# Nanobody mutations against a Cyanovirin-N domain-containing protein

The target is a Cyanovirin-N domain-containing protein from Rhypophila decipiens.

Target sequence: MHFAAAATAAIVLMARSALASPVASPSSSVPTVAPTSVMLGEILSEAESAAKDAELAAAGVAVDESVLAFSAGDAEGSLDKRSYLGTCGSCGIATVNGEYALECRCRNSAGAVDWTRIVLNRCLANANGQLDWRRNGGFQGSCSSYVLEGNRNFQSKCRNNAGATNWAWAKNLEERIHNWNGVLGCDV

Starting nanobody, numbered sequentially rather than by an antibody scheme: QVQLQESGGGLVQAGGSLRLSCAASGRTFGTESMGWFRQAPGKEREFVAAISVSDGSTNYADSVKGRFTISRDNAKNTVYLQMNSLKPEDTAVYYCAAQEEVSESSPAHYWGQGTQVTVSS

Structure prediction before any mutation:
């Protein structure tokens, strides 16, 4: 059941048939084509998005989406890949089926803002107690817990080759995670 | 408690090289790794490089791979950052850091006071 919430302004929304598709994509088309080196995440479902929005509202967190720019500087030609720090808000780490994911509200080229996430196991590996970029690296097989500072500096407690467990140094997620036309993805 | 003192910062022309040093003193046992972070004006502090005390393995941020080299002199408890092919984007205050033994709840790091590196174009 969707509302119909749409039905809030109610008037014409059902006429758009936007709800006919069970698409979890942005309110516009999916990103054009990401290079094969990019692991694309997903757009959150309507239900998940509503839950996230409710969490923010309950916490009293105001998000100024007017600062989420496609800084037009690169013109429309850069629509596929953007830094997420300037084009996404409300970023944080969620646990999805036991796996850590970066989740943000990201603006796409059409100006729509949707929740998106990328599961970090698809992007990171544990290399001798430190985080390294690796396709399907599965770092959580030997790392646990996390800290995220400044929406980009990610740490986890990782086992090294000697068997000791220590906090890895911060990995700047912006090095390889980008907003691909409203969808988070990592270039690994 | 470990005390960290950086040195070697300064002004350098783009394309040039600079070597930072970080001397550790005080209680240095229990340190698992040492590293470098940097902070440019208006930006958050970001990781640059780290070296493991136990086996010397290294880790680098993508932005500095191939240009910067971290090394350690165990006899002097000193860590070095050799910075080659410097770019204006490398301009920042560089902080030495030491990672201590596992904290159950959060990372435990010790920080130096920082040394300014300025790369002119």
């Amino acid at each position: 059941m969707h509302f119909a919430a749409a039905a809030t302004a109610a008037i014409v929304l059902m006429a758009r048939s936007a709800l006919a598709s069970p698409v979890a994509s942005p309110s516009s088309s999916v990103p054009t084509v990401a290079p094969t080196s990019v692991m694309l995440g997903e757009i959150l479902s309507e239900a998940e998005s509503a839950a996230k929005d409710a969490e923010l509202a309950a916490a009293g967190v105001a998000v100024d989406e007017s600062v989420l720019a496609f800084s037009a500087g690169d013109a429309e030609g850069s629509l596929d890949k953007r830094s997420y720090l300037g084009t996404c808000g409300s970023c944080g780490i969620a646990t999805v089926n036991g796996e850590y994911a970066l989740e943000c509200r990201c603006r796409n080229s059409a100006g729509a803002v949707d929740w998106t996430r990328i599961v970090l196991n698809r992007c990171l590996a544990n290399a001798n107690g430190q985080l390294d970029w690796r396709r399907n690296g599965g770092f959580q097989g030997s790392c646990s817990s996390y800290v995220l500072e400044g929406n980009r500096n990610f740490q986890s407690k990782c086992r090294n080759n000697a068997g000791a467990t220590n906090w890895a140094w911060a990995k700047n997620l912006e090095e390889r995670i980008h907003n691909w036309n409203g969808v988070l993805g990592c270039d690994v | 408690q470990v005390q960290l003192q950086e040195s070697g910062g300064g002004l350098v022309q783009a394309g040039g090289s600079l070597r930072l040093s970080c001397a550790a003193s005080g209680r240095t046992f229990g340190t698992e790794s040492m590293g470098w972070f940097r902070q440019a004006p208006g930006k958050e502090r970001e990781f640059v490089a780290a070296i493991s005390v136990s086996d010397g393995s290294t880790n680098y941020a993508d932005s500095v791979k191939g240009r910067f080299t971290i090394s350690r002199d165990n006899a002097k408890n000193t860590v070095y950052l050799q910075m080659n092919s410097l770019k204006p984007e490398d301009t920042a205050v560089y902080y030495c850091a030491a990672q201590e033994e596992v904290s159950e709840s959060s990372p435990a790091h010790y920080w130096g006071q920082g040394t300014q590196v300025t790369v002119s174009s």

None of these binders has been made or tested, so every structure and binding effect is a prediction.

## CDR1 and CDR3

The first mutant has tyrosine in place of Glu32 and glycine in place of Ser33 in CDR1, plus aspartate in place of Val102 in CDR3. For this binder, the combination is predicted to help binding. The local contacts don't show why: position 32 leaves the target's Asn166, and positions 33 and 102 lose their hydrogen bonds to the target's Trp169 and Asn166, respectively. The benefit may lie elsewhere, since the binder's Glu46 and Gln99 gain hydrogen bonds to the target's Asn172 and Gln155. No single mutation can take the credit, and all three go into the current lead.

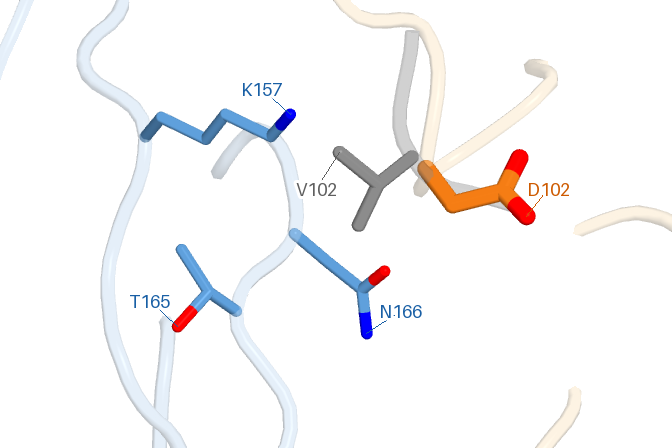
Aspartate in place of Val102, with the old side chain gray, the new one orange and the target's Lys157, Thr165 and Asn166 blue. Throughout, dashed lines are the polar contacts of just the one model drawn; the description keeps to bonds found in a majority of the models.

With isoleucine in place of Glu101, threonine in place of Ser103 and tryptophan in place of Pro107, all in CDR3, predicted binding falls sharply. In the current lead, the backbones of Glu101 and Ser103 hydrogen-bond to the target's Trp167, while Pro107 rests against the target's Val147, Gln155 and Trp167. The mutant cannot be placed reliably on the target. Tryptophan may be too bulky for the proline's spot, but this mutant doesn't isolate it. None of the three is kept.

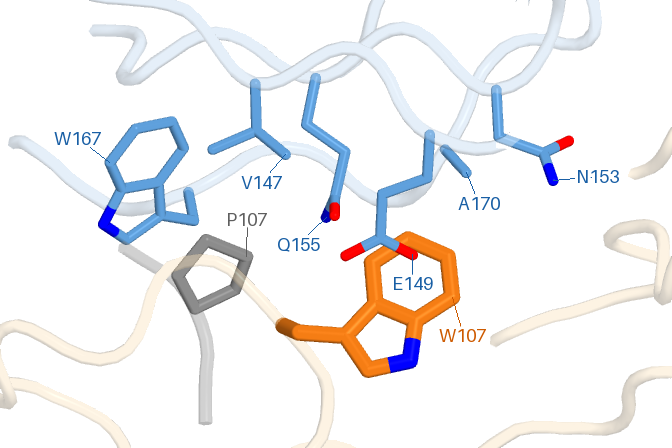
Tryptophan in place of Pro107, overlaid on the earlier pose near the target's Val147, Gln155 and Trp167.

Given lysine in place of Ser106 in CDR3, the mutant is expected to bind about as well as the current lead, which stays. Serine only grazes the target's Val147 and Trp167, and lysine just brushes Trp167, so the added charge apparently finds no partner.

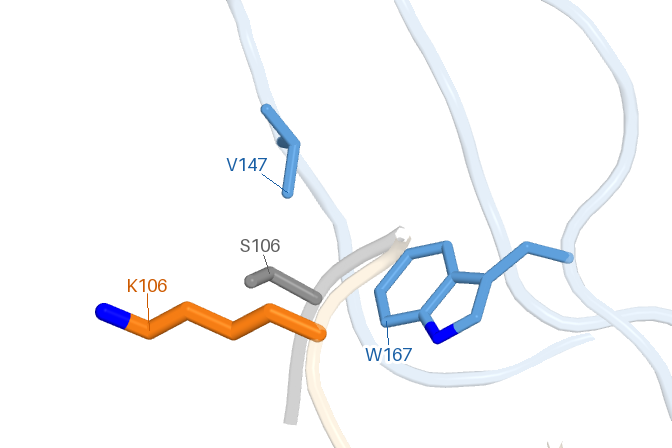
Lysine in place of Ser106, beside the target's Val147 and Trp167.

Next is glutamate in place of Gln99 in CDR3, and the predicted consequence for binding is a large loss. Glutamine hydrogen-bonds to the target's Gln155 and the backbone of its Trp167. Glutamate still lies against the target's Trp169, but trades those bonds for one to the target's Gln130. An amide can donate hydrogen bonds and a carboxylate cannot, which probably explains why such similar shapes behave so differently. Gln99 stays.

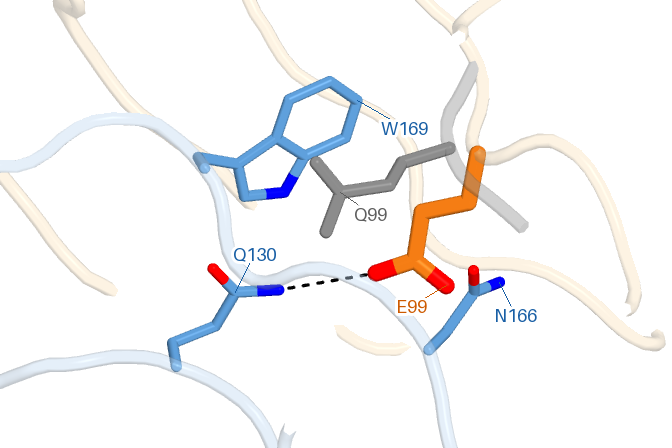
Glutamate in place of Gln99 near the target's Gln130, Asn166 and Trp169, with the old binder overlaid on the new pose.

Here tyrosine in place of His109, at the end of CDR3, raises predicted binding. Histidine makes only glancing contact with the target's Gln155 and Trp169. Tyrosine packs against both and hydrogen-bonds to Gln155 and the backbone of the target's Ala170. Its longer, hydroxyl-tipped side chain seems to span a gap that histidine leaves open. This mutant becomes the current lead.

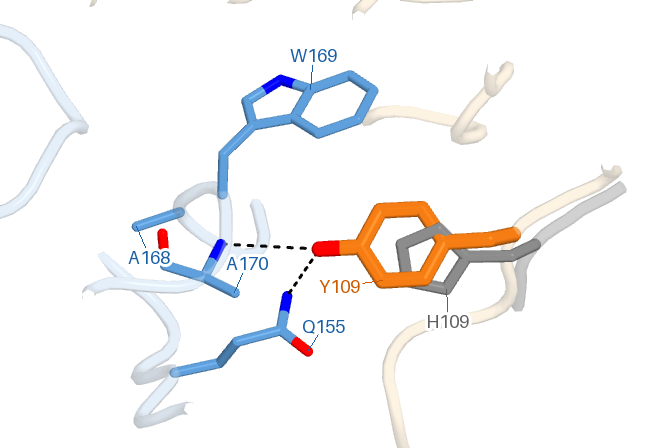
Tyrosine in place of His109, with the target's Gln155, Trp169 and Ala170.

For this binder, going back to glutamate in place of Tyr32, serine in place of Gly33 and histidine in place of Tyr109 is predicted to hinder binding severely. Glu32 and Ser33 recover their contacts with the target's Asn166 and Trp169, and Asp102 gains a salt bridge to the target's Lys157. However, His109 lacks the tyrosine's hydrogen bonds, which probably accounts for part of the drop. This mutant is simply the starting design plus Asp102, so that mutation alone cannot match the current lead. The reversions are discarded.

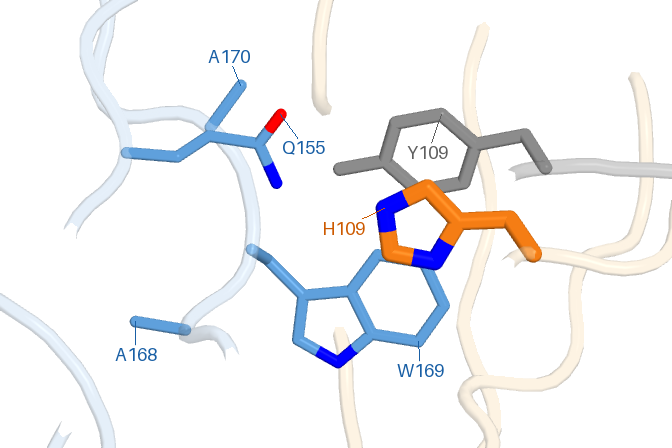
Histidine in place of Tyr109, with the target's Gln155, Trp169 and Ala170.

## CDR2 and its neighboring loops

With arginine in place of Ser52 in CDR2, predicted binding rises. Serine has no lasting contact with the target, whereas arginine lies against the target's Asn128 and hydrogen-bonds to both its side chain and its backbone. Length and a tip rich in donors likely suit this polar loop. The binder's Tyr32 also settles onto the target's Asn166 and bonds to its Asn160. Arg52 joins the current lead.

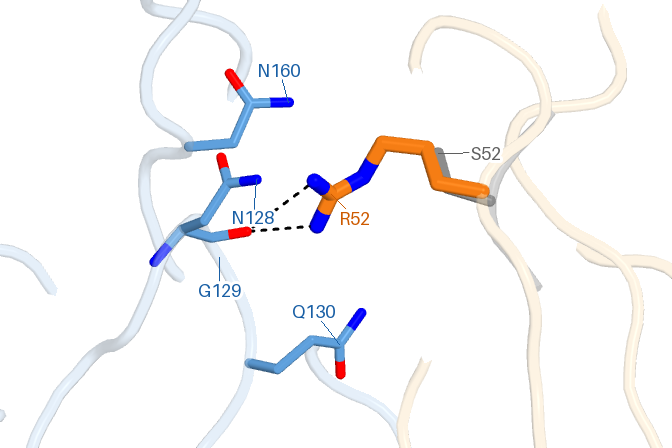
Arginine in place of Ser52, near the target's Asn128, Gly129, Gln130 and Asn160.

Given arginine in place of Tyr32, alanine in place of Ser106 and methionine in place of Tyr109, the mutant is expected to fall far short of the current lead. Arg32 holds neither of the target's asparagines that tyrosine reaches, and Met109 still touches the target's Trp169 but loses the bond to its Gln155. Ala106 remains peripheral, while CDR2 loses much of its hold on the target's Asn128. Removing the tyrosines is the likelier cause, although their shares can't be separated. The mutant is dropped.

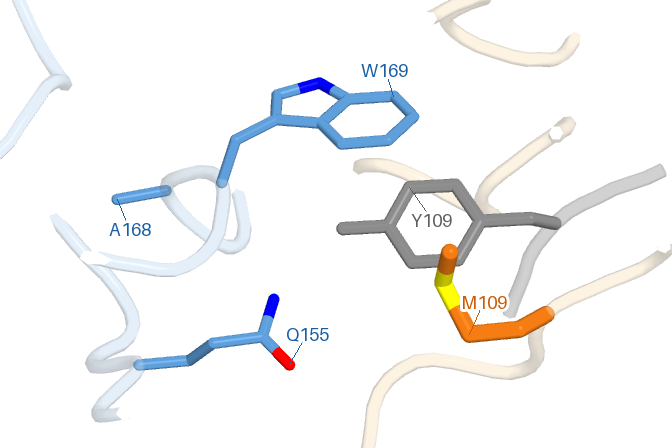
Methionine in place of Tyr109, with the target's Gln155, Ala168 and Trp169.

For asparagine in place of Glu100 in CDR3, the computed effect on binding is little or none. Both residues hydrogen-bond to the target's Asn166 through their own backbone, so the side chain probably matters little. Glu100 is retained.

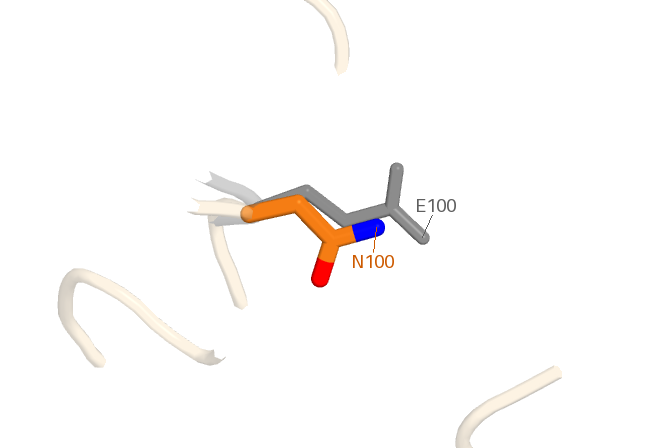
Asparagine in place of Glu100, with no target residue near enough to draw.

Here phenylalanine in place of Pro107 lowers predicted binding drastically. Proline nestles against the target's Val147, Gln155 and Trp167, but the mutant has no trustworthy pose from which to read new contacts. Since this mutation comes alone, it supports the earlier suspicion about tryptophan. A large aromatic may not fit, and the loop may also need proline's rigidity. Pro107 stays.

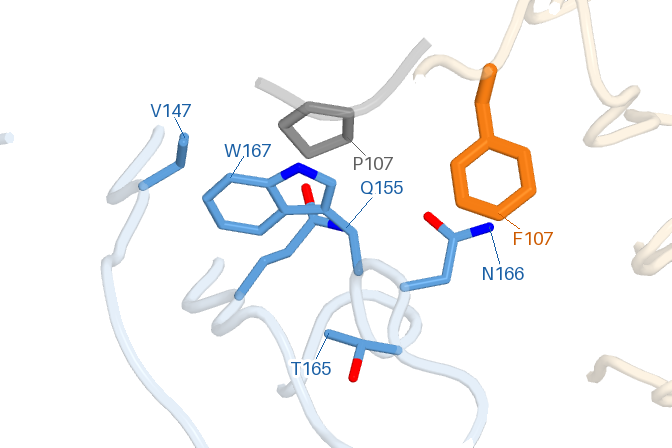
Phenylalanine in place of Pro107, overlaid on the earlier pose near the target's Val147, Gln155 and Trp167.

For this binder, methionine in place of Arg52, proline in place of Ser103 and serine in place of Pro107 together hinder modelled binding. Met52 touches the target's Trp169 instead of bonding to its Asn128. Ser107 keeps contact with the target's Trp167 but loses its Val147 and Gln155. Pro103 gains a backbone hydrogen bond to the target's Lys157, while the neighboring Glu104 loses its backbone bonds. Any of these losses could contribute, and the current lead is unchanged.

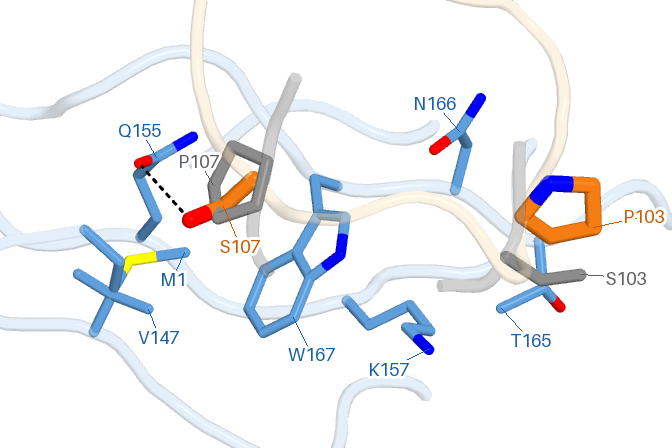
Serine in place of Pro107 and proline in place of Ser103, near the target's Val147, Gln155, Lys157 and Trp167.

## Around the target's Trp169 and Asn166

Take lysine in place of Ala50 in CDR2: the predicted result is a large loss of binding. Alanine sits directly against the target's Trp169. Lysine keeps that contact and reaches the target's Gln130, but the binder's Tyr32 and Glu100 lose their bonds to the target's Asn160 and Asn166. A long, charged side chain may be crowding a snug site, and it is not kept.

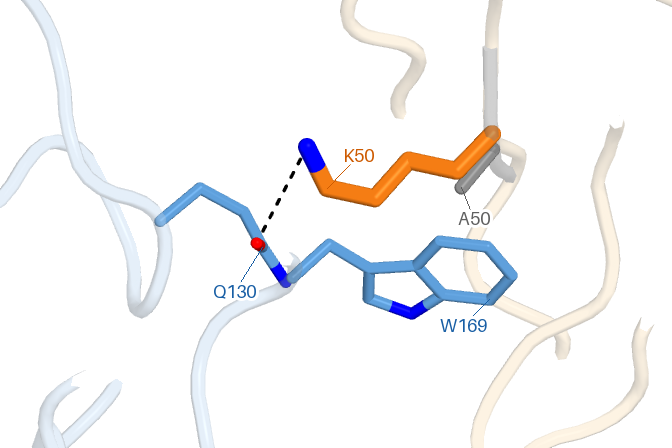
Lysine in place of Ala50, beside the target's Gln130 and Trp169.

With valine in place of Tyr109, computed binding falls. Valine scarcely reaches the target's Trp169 and has no hydroxyl to offer its Gln155. That fits the idea that this position benefits from both reach and a polar tip, and Tyr109 stays.

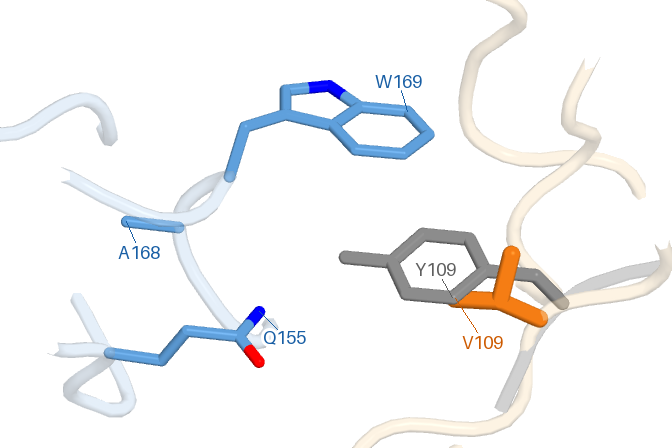
Valine in place of Tyr109, with the target's Gln155, Ala168 and Trp169.

Given glutamate in place of Ala50, the mutant is expected to bind far less well than the current lead. Glutamate keeps alanine's packing and adds hydrogen bonds to the target's Gln130 and Trp169, yet the binder's Tyr32, Arg52 and Glu100 all lose hydrogen bonding. With both charges faring badly, size or the cost of burying a charge looks more important than its sign. Ala50 remains.

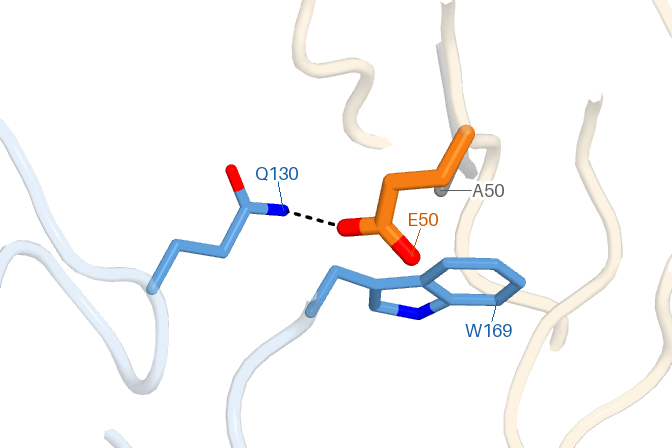
Glutamate in place of Ala50, beside the target's Gln130 and Trp169.

As for leucine in place of Tyr32 in CDR1, the predicted difference in binding is negligible. Leucine still leans on the target's Asn166 but cannot hydrogen-bond to its Asn160. That bond may be dispensable, or offset by new contacts such as one from the binder's Gln99 to the target's Trp169. The current lead keeps Tyr32.

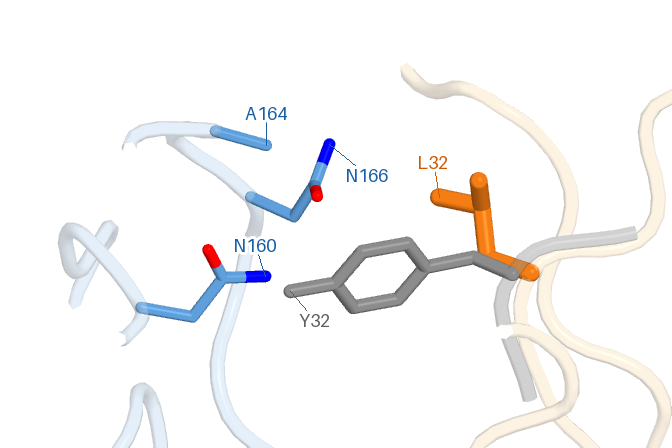
Leucine in place of Tyr32, near the target's Asn160, Ala164 and Asn166.

Here leucine in place of Ala50 greatly lowers predicted binding. Like lysine, it touches the target's Gln130 as well as Trp169, while the binder's Tyr32 and Asp55 lose their bonds to the target's Asn160 and Asn128. Leucine is uncharged, so bulk is the simplest explanation covering all three replacements. It too is set aside.

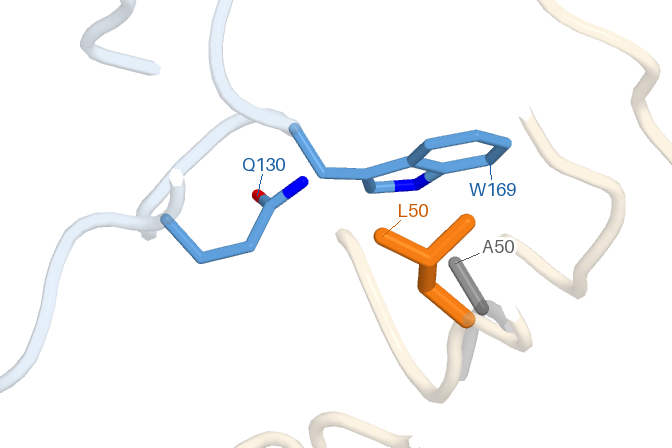
Leucine in place of Ala50, beside the target's Gln130 and Trp169.

## The interface as a whole

The best design is the mutant that introduces Arg52, and it is predicted to bind far better than the start, with a confidently modelled interface. Its mutated residues are Tyr32, Gly33, Arg52, Asp102 and Tyr109.

Final sequence: QVQLQESGGGLVQAGGSLRLSCAASGRTFGTYGMGWFRQAPGKEREFVAAIRVSDGSTNYADSVKGRFTISRDNAKNTVYLQMNSLKPEDTAVYYCAAQEEDSESSPAYYWGQGTQVTVSS

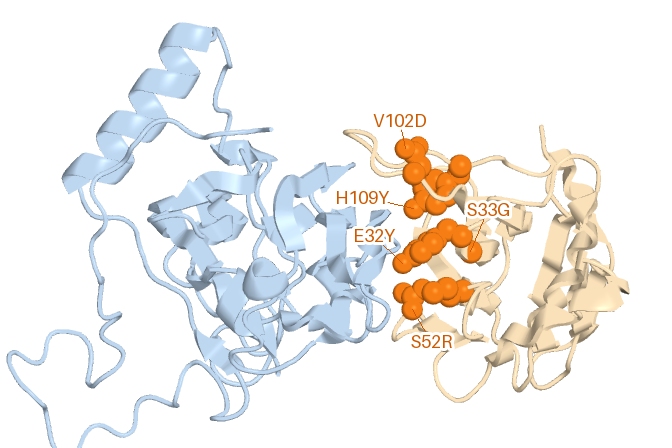
The final complex, with the target pale blue, the binder pale orange and side chains that differ from the start as orange spheres.

The predictions favor a binder that surrounds the target's Trp169 without crowding it, using framework Phe37 and Phe47 along with Ala50, Gln99 and Tyr109. They prefer a small residue at 50, an amide at 99 and a tyrosine at 109 that also reaches the target's Gln155. On either side, they favor a compact proline at 107 against the target's Val147, Gln155 and Trp167, and a long hydrogen-bond donor at 52 for its Asn128.

Binder positions 100 and 106 tolerate the single mutations tried, and 32 accepts leucine about as well as tyrosine. The separate value of Gly33 and Asp102 remains unresolved. The predictions argue against bulk at 50, a carboxylate at 99, large aromatics at 107 and giving up the tyrosine at 109.